# Mutating a nanobody against a Lentzea lipoprotein

The target was a lipoprotein from Lentzea: MRLTLLAVVTVLTGCTTPEPPPVPRVTTSVEFPADEWDRRFDAAQRTPHPCGPATARSPECADWISAQADLVSALSAALRSREDSSRYSRTLAGIVKVLQSREAYTECGTDDTDCWRHAWQVNLASLALRTTLHDDHTR

The starting binder was this nanobody, numbered sequentially along its chain: QVQLQESGGGLVQAGGSLRLSCAASGSISSLRNIGWYRQAPGKQRELVAVIYGGQPLSADSVKGRFTISRDNAKNTVYLQMDSLRPEDTAVYYCNALGRGSSFEHYWGQGTQVTVSS

This is the structural model for those sequences.
Amino acid sequence: MRLTLLAVVTVLTGCTTPEPPPVPRVTTSVEFPADEWDRRFDAAQRTPHPCGPATARSPECADWISAQADLVSALSAALRSREDSSRYSRTLAGIVKVLQSREAYTECGTDDTDCWRHAWQVNLASLALRTTLHDDHTR
Amino acid sequence: QVQLQESGGGLVQAGGSLRLSCAASGSISSLRNIGWYRQAPGKQRELVAVIYGGQPLSADSVKGRFTISRDNAKNTVYLQMDSLRPEDTAVYYCNALGRGSSFEHYWGQGTQVTVSS
């Protein structure tokens, strides 16, 4: 009887840890894995950029833009959870530029030239971010 | 291991042109995201232009004025800078990534560009 109640309490206790596990704060002494993040960016960027002047509104371009935005959002969350996040302030600023350019892309309407311009800025900002991450990490 | 060396900087009047060169010690075809950054005094280093997947891209601030190109036979990347403005004054750096999955960045030493009004 008491062992069964303890097992139920243990399950409920395990289900009621709302706070710390979602962020890697548990690994506070661990160096930020910048090279693993760079490999994720490299994988997302190894295919030819699908956005061109005539293809900026294509599903392929939109998917590529969304993949970049999702990746930088995940990087932002990982960096902001750290006590040394100020070390990566330039990277965090570069992430903001990527996300602002993605927002402009989603709002570009039906003008292929304007949509291409914004998709181009997402690409450029995402490429620059890899170098900025390296600089922040090695300084 | 690759070394990058910039050349072609100097003093030029506003509206003038310069061409920067970035010579690589190894095969430039083994490099990715070859590009140019610049850093003005008191400012952060910014991406100016890059070749990505064979595609030349440039920042909005220089779009239509600066053109990046690559000559694999000469193992060199160029930045053609036209219609120069005083705000283009900076040290210009060549940068590239190695092929593969490693976190390898190569930087040149930089070349000064000064645009007088």
């Amino acid at each position: 009887m008491r062992l069964t109640l303890l097992a139920v309490v243990t399950v409920l206790t395990g289900c009621t840890t709302p706070e710390p596990p979602p962020v890697p704060r548990v690994t506070t002494s661990v160096e930020f894995p910048a090279d693993e993040w760079d490999r994720r960016f490299d994988a997302a960027q190894r295919t030819p950029h699908p956005c061109g002047p005539a293809t900026a509104r294509s599903p392929e371009c939109a998917d590529w833009i969304s993949a970049q935005a999702d990746l930088v959002s995940a990087l932002s969350a990982a960096l902001r959870s750290r006590e040394d996040s100020s070390r990566y302030s330039r990277t965090l600023a570069g992430i903001v530029k990527v996300l602002q350019s993605r927002e402009a892309y989603t709002e570009c309407g039906t003008d292929d030239t304007d949509c291409w311009r914004h998709a181009w800025q997402v690409n450029l900002a995402s490429l620059a971010l890899r170098t900025t991450l390296h600089d922040d990490h090695t300084r | 291991q690759v070394q990058l060396q910039e050349s072609g900087g100097g003093l030029v009047q506003a509206g003038g042109s310069l061409r920067l060169s970035c010579a690589a010690s190894g095969s430039i075809s083994s490099l990715r995201n070859i590009g140019w950054y610049r850093q003005a005094p008191g400012k952060q280093r910014e991406l100016v232009a890059v070749i990505y997947g064979g595609q030349p891209l440039s920042a909005d601030s220089v779009k239509g004025r600066f053109t990046i190109s690559r000559d694999n036979a000469k193992n060199t990347v160029y930045l053609q800078m036209d219609s120069l403005r005083p705000e283009d004054t900076a040290v210009y750096y060549c940068n590239a990534l190695g092929r593969g999955s490693s976190f390898e960045h190569y930087w040149g030493q930089g070349t000064q560009v000064t645009v007088s009004s």

All structures and outcomes here were computational predictions, untested by experiment.

## Trial 1

The binder's tyrosine 52 was mutated to valine and alanine 59 to glycine. Tyr52 had hydrogen-bonded to the target's Gln45 backbone and rested against Asn123 and Leu127, while Ala59 grazed target Leu124.

The takeaway was that predicted binding deteriorated. No reliable pose emerged, perhaps because valine lacked tyrosine's reach and hydrogen bonding. The starting design remained the incumbent, the best so far.

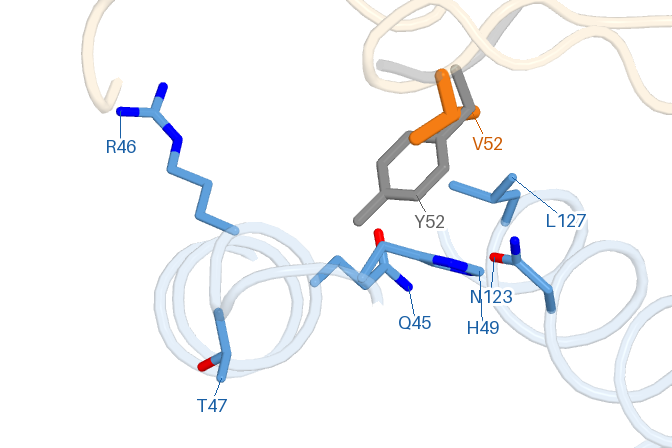
Tyrosine 52 (gray) to valine (orange), with target residues including Gln45, Asn123 and Leu127 in blue. Each close-up shows one of several predicted models, with close polar atoms joined by dashes; the discussion ignores those that don't recur across predictions.

## Trial 2

Binder arginine 32 and leucine 57 both went to phenylalanine. Arg32 had formed a salt bridge with target Asp42, and Leu57 lay against target Trp120.

Computationally, this variant bound far less favorably than the incumbent. It could not be placed with confidence, and removing the salt bridge may have contributed.

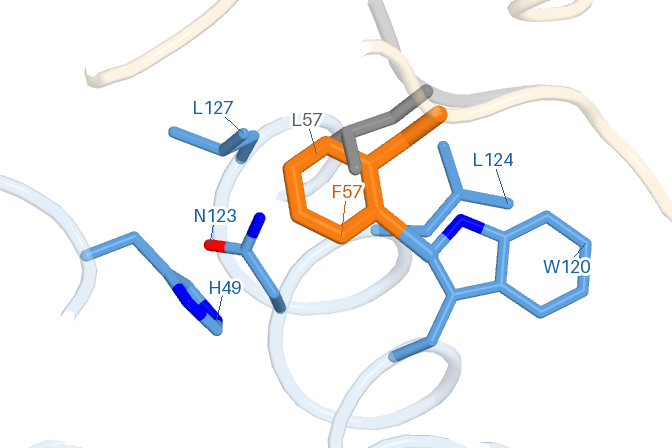
Leucine 57 to phenylalanine, with target Trp120, Asn123 and Leu124.

## Trial 3

Next came binder tyrosine 52 to arginine and leucine 57 to isoleucine, replacing side chains that met target Gln45, Trp120, Asn123 and Leu127.

For predicted binding, the pair was highly detrimental. The pose became uncertain; possibly a long, charged side chain fitted poorly beside target Leu127.

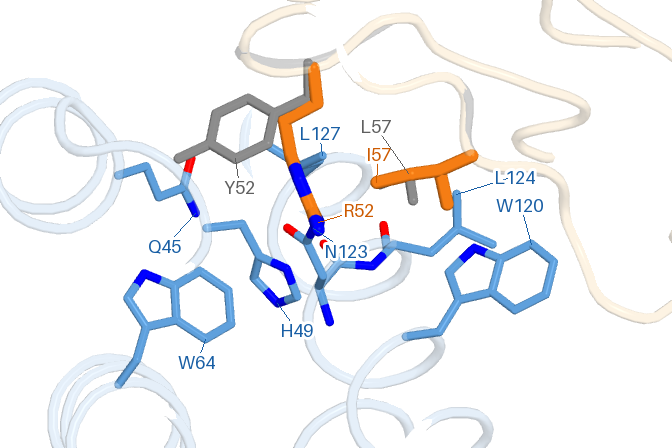
Tyrosine 52 to arginine and leucine 57 to isoleucine, overlaid on the earlier pose near target Gln45 and Trp120.

## Trial 4

Binder asparagine 33 went to arginine and serine 58 to alanine. Asn33 had brushed target Gln45, Leu127 and Arg130, and Ser58 skimmed target Trp120 and Leu124.

This form was predicted to grip much less tightly. It had no dependable pose, though repulsion from target Arg130 was a plausible cause.

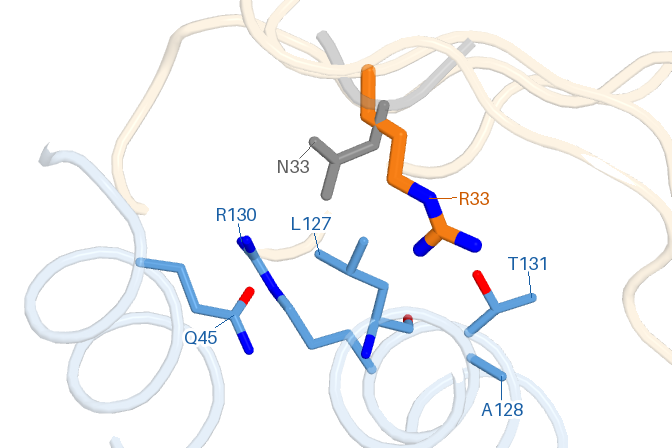
Asparagine 33 to arginine, overlaid on the earlier pose near target Gln45, Leu127 and Arg130.

## Trial 5

The binder took valine 50 to methionine and alanine 59 to tryptophan. Both originals had lightly touched target Leu124, with Val50 also near target Leu127.

The computed call was a large loss. No convincing complex formed, suggesting too little room for one or both larger side chains.

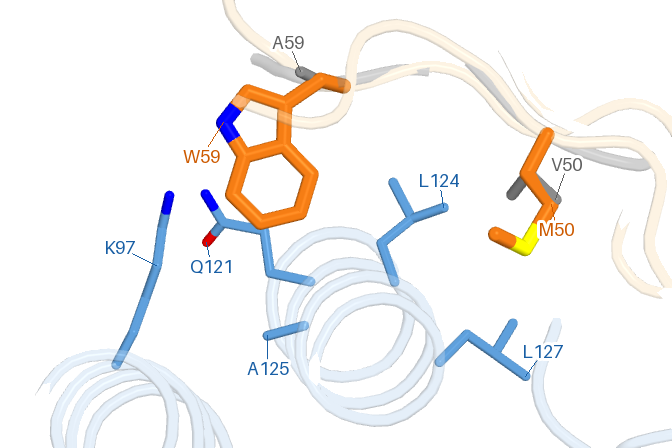
Valine 50 to methionine and alanine 59 to tryptophan, with target Gln121, Leu124 and Leu127.

## Trial 6

Binder leucine 57, against target Trp120, went to phenylalanine, and leucine 97, just reaching target Arg130, went to tyrosine.

Relative to the incumbent, this made a poorer predicted binder. The pose was unresolved, but aromatic rings may have been too bulky here.

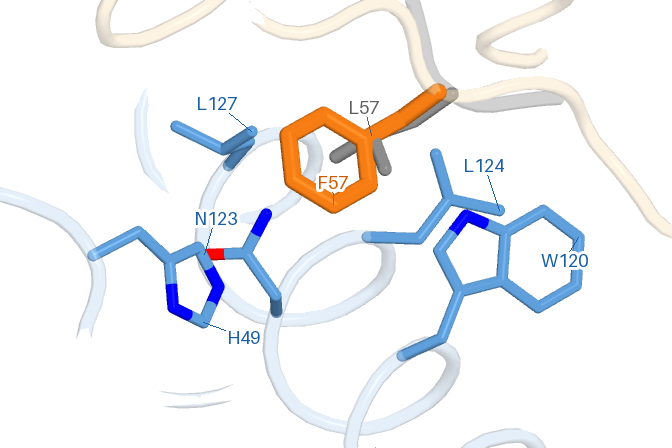
Leucine 57 to phenylalanine, with target His49, Trp120 and Leu124.

## Trial 7

In the binder's CDR3 loop, serine 101 went to tryptophan and phenylalanine 103 to tyrosine. Ser101 had grazed target Arg39, while Phe103 lay on target Ala34, Asp35, Asp38, Leu133 and His134.

The upshot was that predicted binding deteriorated sharply. Without a trustworthy pose, neither mutation could be singled out.

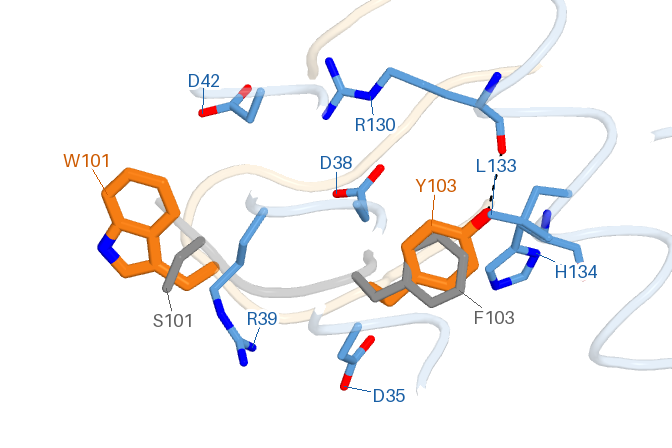
Serine 101 to tryptophan and phenylalanine 103 to tyrosine, with target Asp38, Arg39 and His134.

## Trial 8

Binder phenylalanine 103 to tyrosine returned, now with leucine 97 to isoleucine. Phe103 had spanned the target helices carrying Asp38 and His134; Leu97 scarcely met target Arg130.

Computationally, this variant bound far more favorably and became the incumbent. Ile97 settled against target Arg130, Tyr103 lay along target Asp38, Arg39 and Asp42, and binder His105 gained a hydrogen bond to that Asp38. The more polar ring may have suited this charged patch, though the credit could not be divided. Tyr103 was evidently tolerable, casting suspicion on Trp101 in trial 7.

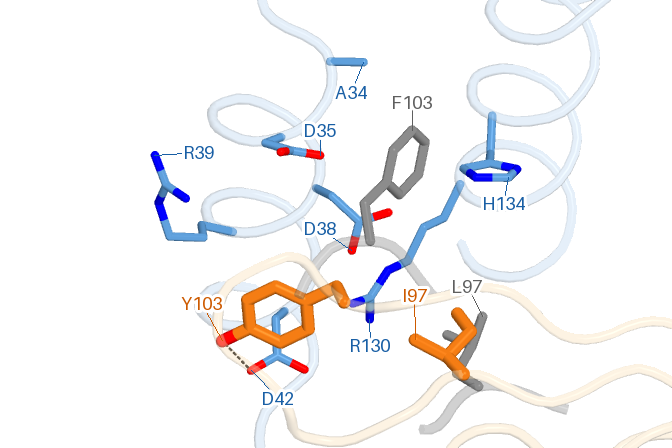
Leucine 97 to isoleucine and phenylalanine 103 to tyrosine, with target Asp38, Arg39, Asp42 and Arg130.

## Trial 9

Binder tyrosine 52 and glycine 53 both went to asparagine. Tyr52 had bonded to the target's Gln45 backbone and contacted Thr47, His49, Asn123 and Leu127; Gly53 brushed target Thr47.

For predicted binding, the pair was beneficial, and both were kept. Asn52 preserved the backbone hydrogen bond, Asn53 added others to the backbone of target Gln45 and Arg46, and binder Asn33 also engaged Gln45. Compact amides seemed well matched to this accessible backbone.

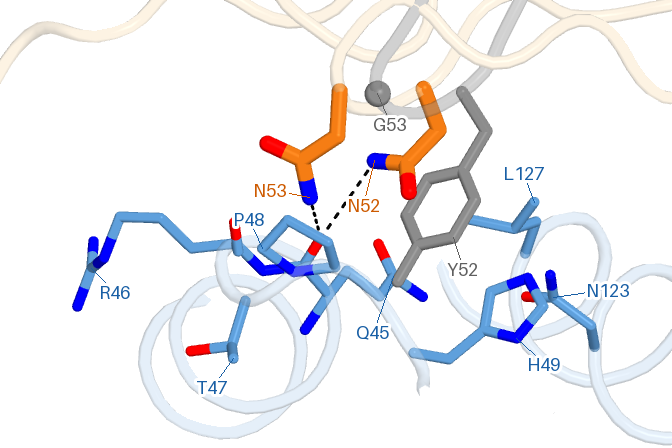
Tyrosine 52 and glycine 53 to asparagine, with target Gln45, Arg46 and Pro48.

## Trial 10

Binder valine 50 went to arginine and alanine 59 to glutamate. They had made only glancing contact with target Leu127 and Leu124, respectively.

This form was expected to hold the target much less tightly. No reliable pose was found; burying charges beside leucines was probably costly.

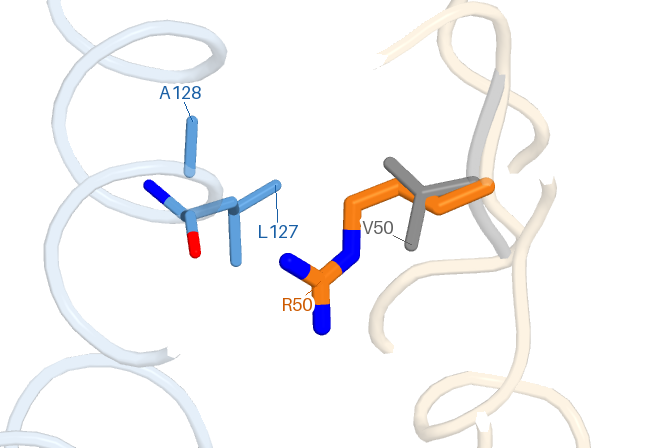
Valine 50 to arginine, overlaid on the earlier pose near target Leu127 and Ala128.

## Trial 11

Binder tyrosine 103 went to arginine and histidine 105 to phenylalanine. Tyr103 had covered target Asp38, Arg39 and Asp42, while His105 hydrogen-bonded to Asp38 and touched target Arg130 and His134.

The computed verdict was a heavy loss. Arg103 formed a salt bridge with target Asp35, and Phe105 still packed, but it could not hydrogen-bond to Asp38, which may have been the greater cost.

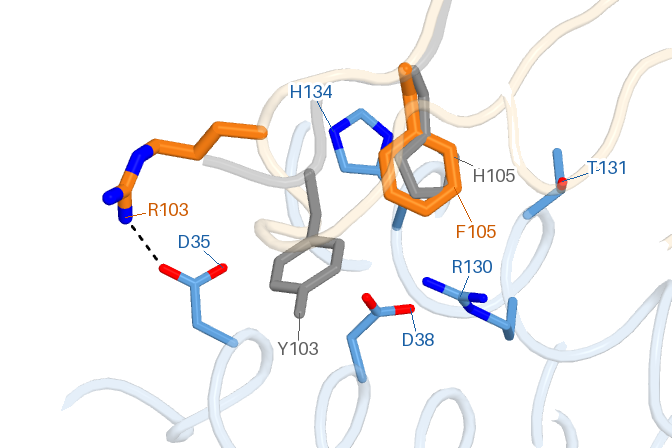
Tyrosine 103 to arginine and histidine 105 to phenylalanine near target Asp35 and Asp38, with the old binder overlaid on the new pose.

## Trial 12

Binder asparagine 52 reverted to tyrosine, and leucine 57 went to methionine. Asn52 had bonded to the target's Gln45 backbone; Leu57 nestled among target Trp120, Asn123, Leu124 and Leu127.

Against the incumbent, this made a far poorer predicted binder. Tyr52 kept the backbone bond, but Met57 no longer packed against target Leu127. Binder Asn33 and His105 also lost their hydrogen bonds, suggesting a disturbance across the interface.

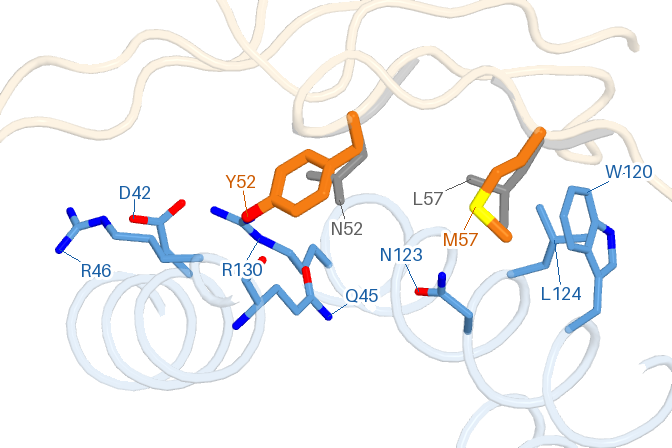
Asparagine 52 to tyrosine and leucine 57 to methionine, with target Gln45, Trp120 and Leu124.

## Trial 13

Binder arginine 32, salt-bridged to target Asp42, went to tyrosine, and alanine 59, at the edge of target Leu124, went to leucine.

In short, predicted binding fell steeply. Tyr32 met target Arg130 and Leu59 pressed on Leu124, but this packing apparently could not replace the salt bridge and the lost hydrogen bonds to target Gln45 and Gln121.

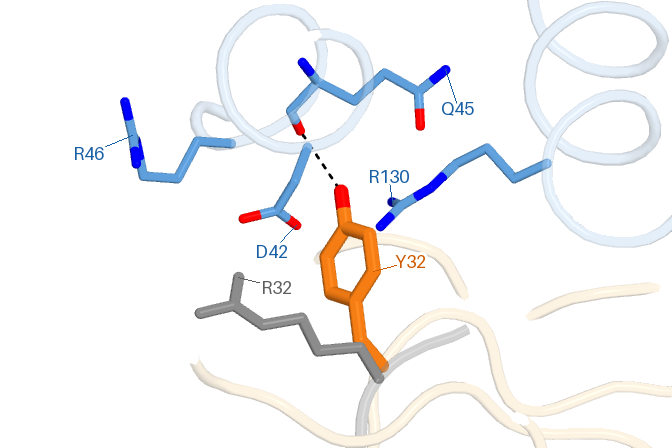
Arginine 32 to tyrosine, with target Asp42, Arg46 and Arg130.

## Trial 14

Binder glutamine 55 and tyrosine 103 both went to arginine. Gln55 had skimmed target Pro48 and His49, and Tyr103 rested on target Asp38, Arg39 and Asp42.

Computationally, this variant bound more favorably than the incumbent and replaced it. Arg55 hydrogen-bonded to target His49, while Arg103 formed salt bridges with target Asp35 and Asp38, despite the target's nearby Arg39 and Arg130. Either mutation could have helped. Unlike in trial 11, binder His105 and its hydrogen bond remained.

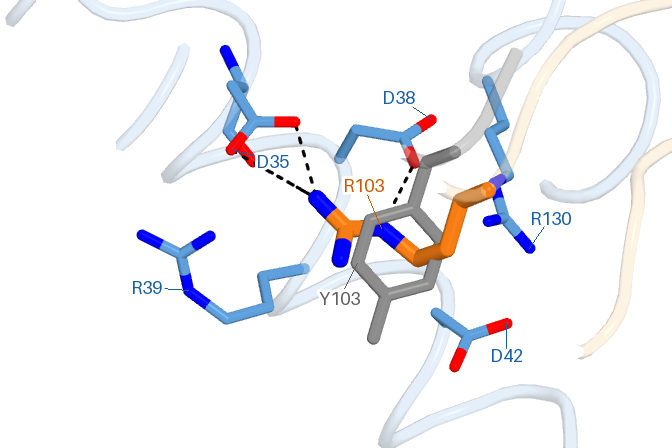
Tyrosine 103 to arginine, with target Asp35, Asp38 and Arg39.

## Trial 15

Binder asparagine 52 went to histidine and serine 58 to glycine. Asn52 had bonded to the target's Gln45 backbone, and Ser58's own backbone to target Trp120.

For modelled binding, the pair was detrimental. His52 kept its bond, but Gly58 only brushed Trp120, and binder His105 lost its bond to target Asp38. Glycine may have loosened the loop.

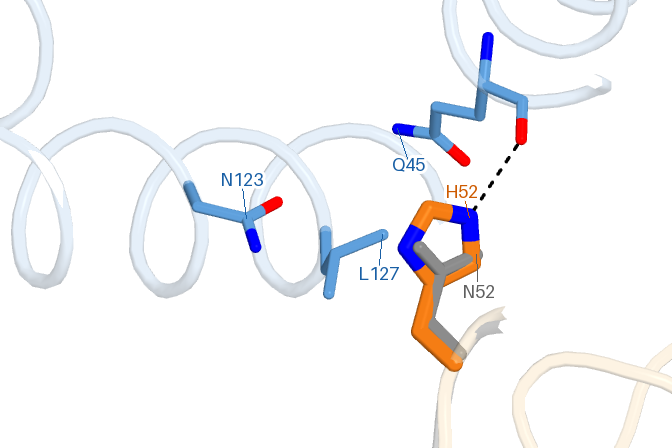
Asparagine 52 to histidine, with target Gln45, Asn123 and Leu127.

## Trial 16

Binder asparagine 33 went to arginine and serine 58 to tyrosine. The originals had hydrogen-bonded to target Gln45 and Trp120, respectively.

This form's predicted grip was far weaker. As in trial 4, which also introduced Arg33, no credible pose appeared, hinting that arginine fitted badly there.

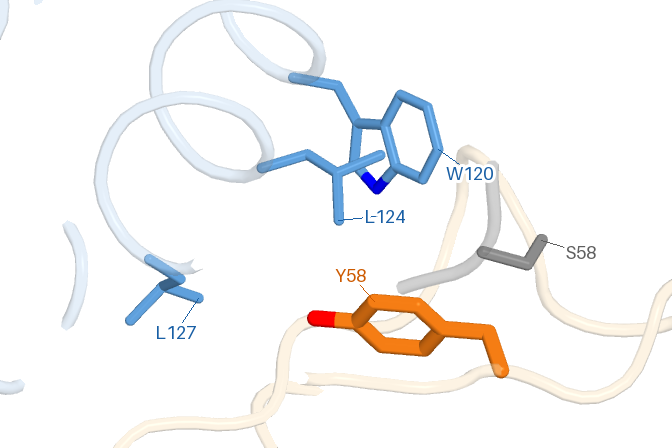
Serine 58 to tyrosine, with target Trp120, Leu124 and Leu127.

## Trial 17

Binder asparagine 52 and arginine 103 both went to histidine. Asn52 had engaged target Gln45 and Leu127, and Arg103 paired with target Asp35 and Asp38.

The predicted call was a loss. His52 retained the backbone bond and His103 hydrogen-bonded to Asp38, but the salt bridges vanished, as did binder Asn33's bond to Gln45. Either loss could have mattered.

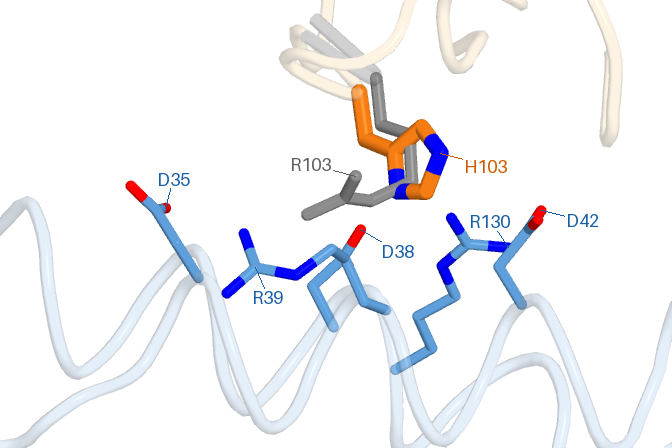
Arginine 103 to histidine, with target Asp35, Asp38 and Asp42.

## Trial 18

Binder asparagine 52 went to aspartate and leucine 57 to alanine. Asn52 had bonded to the target's Gln45 backbone, while Leu57 sat against target Trp120, Asn123 and Leu124.

Compared with the incumbent, this was a much poorer predicted binder. Its placement was uncertain, but aspartate lacked asparagine's hydrogen-bond donor, and alanine probably left a gap.

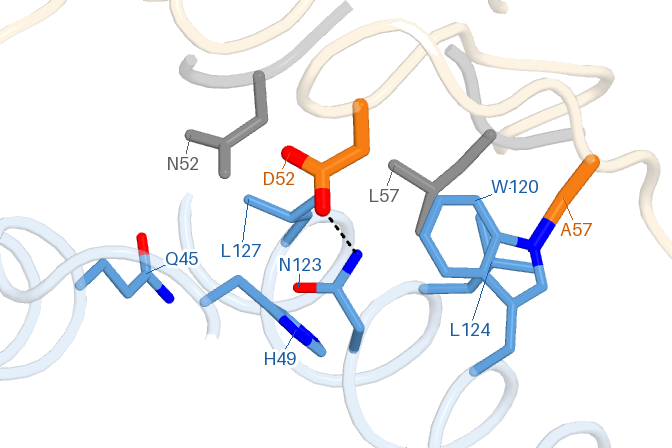
Asparagine 52 to aspartate and leucine 57 to alanine, with target Gln45, Trp120 and Leu124.

## The final design

The trial 14 design was best overall, with predicted binding far better than the start. It carried tyrosine 52 to asparagine, glycine 53 to asparagine, glutamine 55 to arginine, leucine 97 to isoleucine and phenylalanine 103 to arginine.

Its sequence was: QVQLQESGGGLVQAGGSLRLSCAASGSISSLRNIGWYRQAPGKQRELVAVINNGRPLSADSVKGRFTISRDNAKNTVYLQMDSLRPEDTAVYYCNAIGRGSSREHYWGQGTQVTVSS

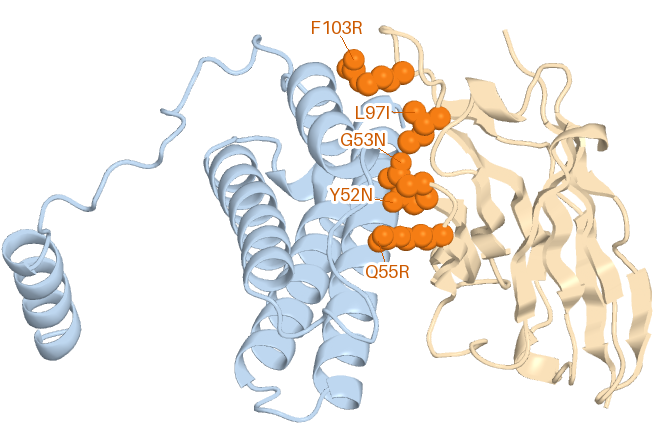
The final complex, with the target pale blue, the binder pale orange and mutated side chains as orange spheres.

## What the predictions favored

Along the target's acidic helix (Asp35, Asp38 and Asp42), the predictions favored arginines at binder positions 32 and 103 and a hydrogen-bonding histidine at 105. The target stretch from Gln45 to His49 suited hydrogen-bond donors: binder asparagines at 33, 52 and 53, and arginine at 55.

Medium-sized aliphatic side chains were preferred for packing, with binder Leu57 against target Trp120 and Leu124, and Ile97 against target Arg130. The binder's framework added contacts that were never varied, including Tyr37 and Trp107 on target Thr131, and Arg45 with target Asp135.

The predictions disfavored bulk or charge at binder positions 50 and 59, arginine at 33, and replacing Arg32, Asn52, Leu57, Ser58 or His105. Because mutations always came in pairs, these preferences for single positions remained inferences.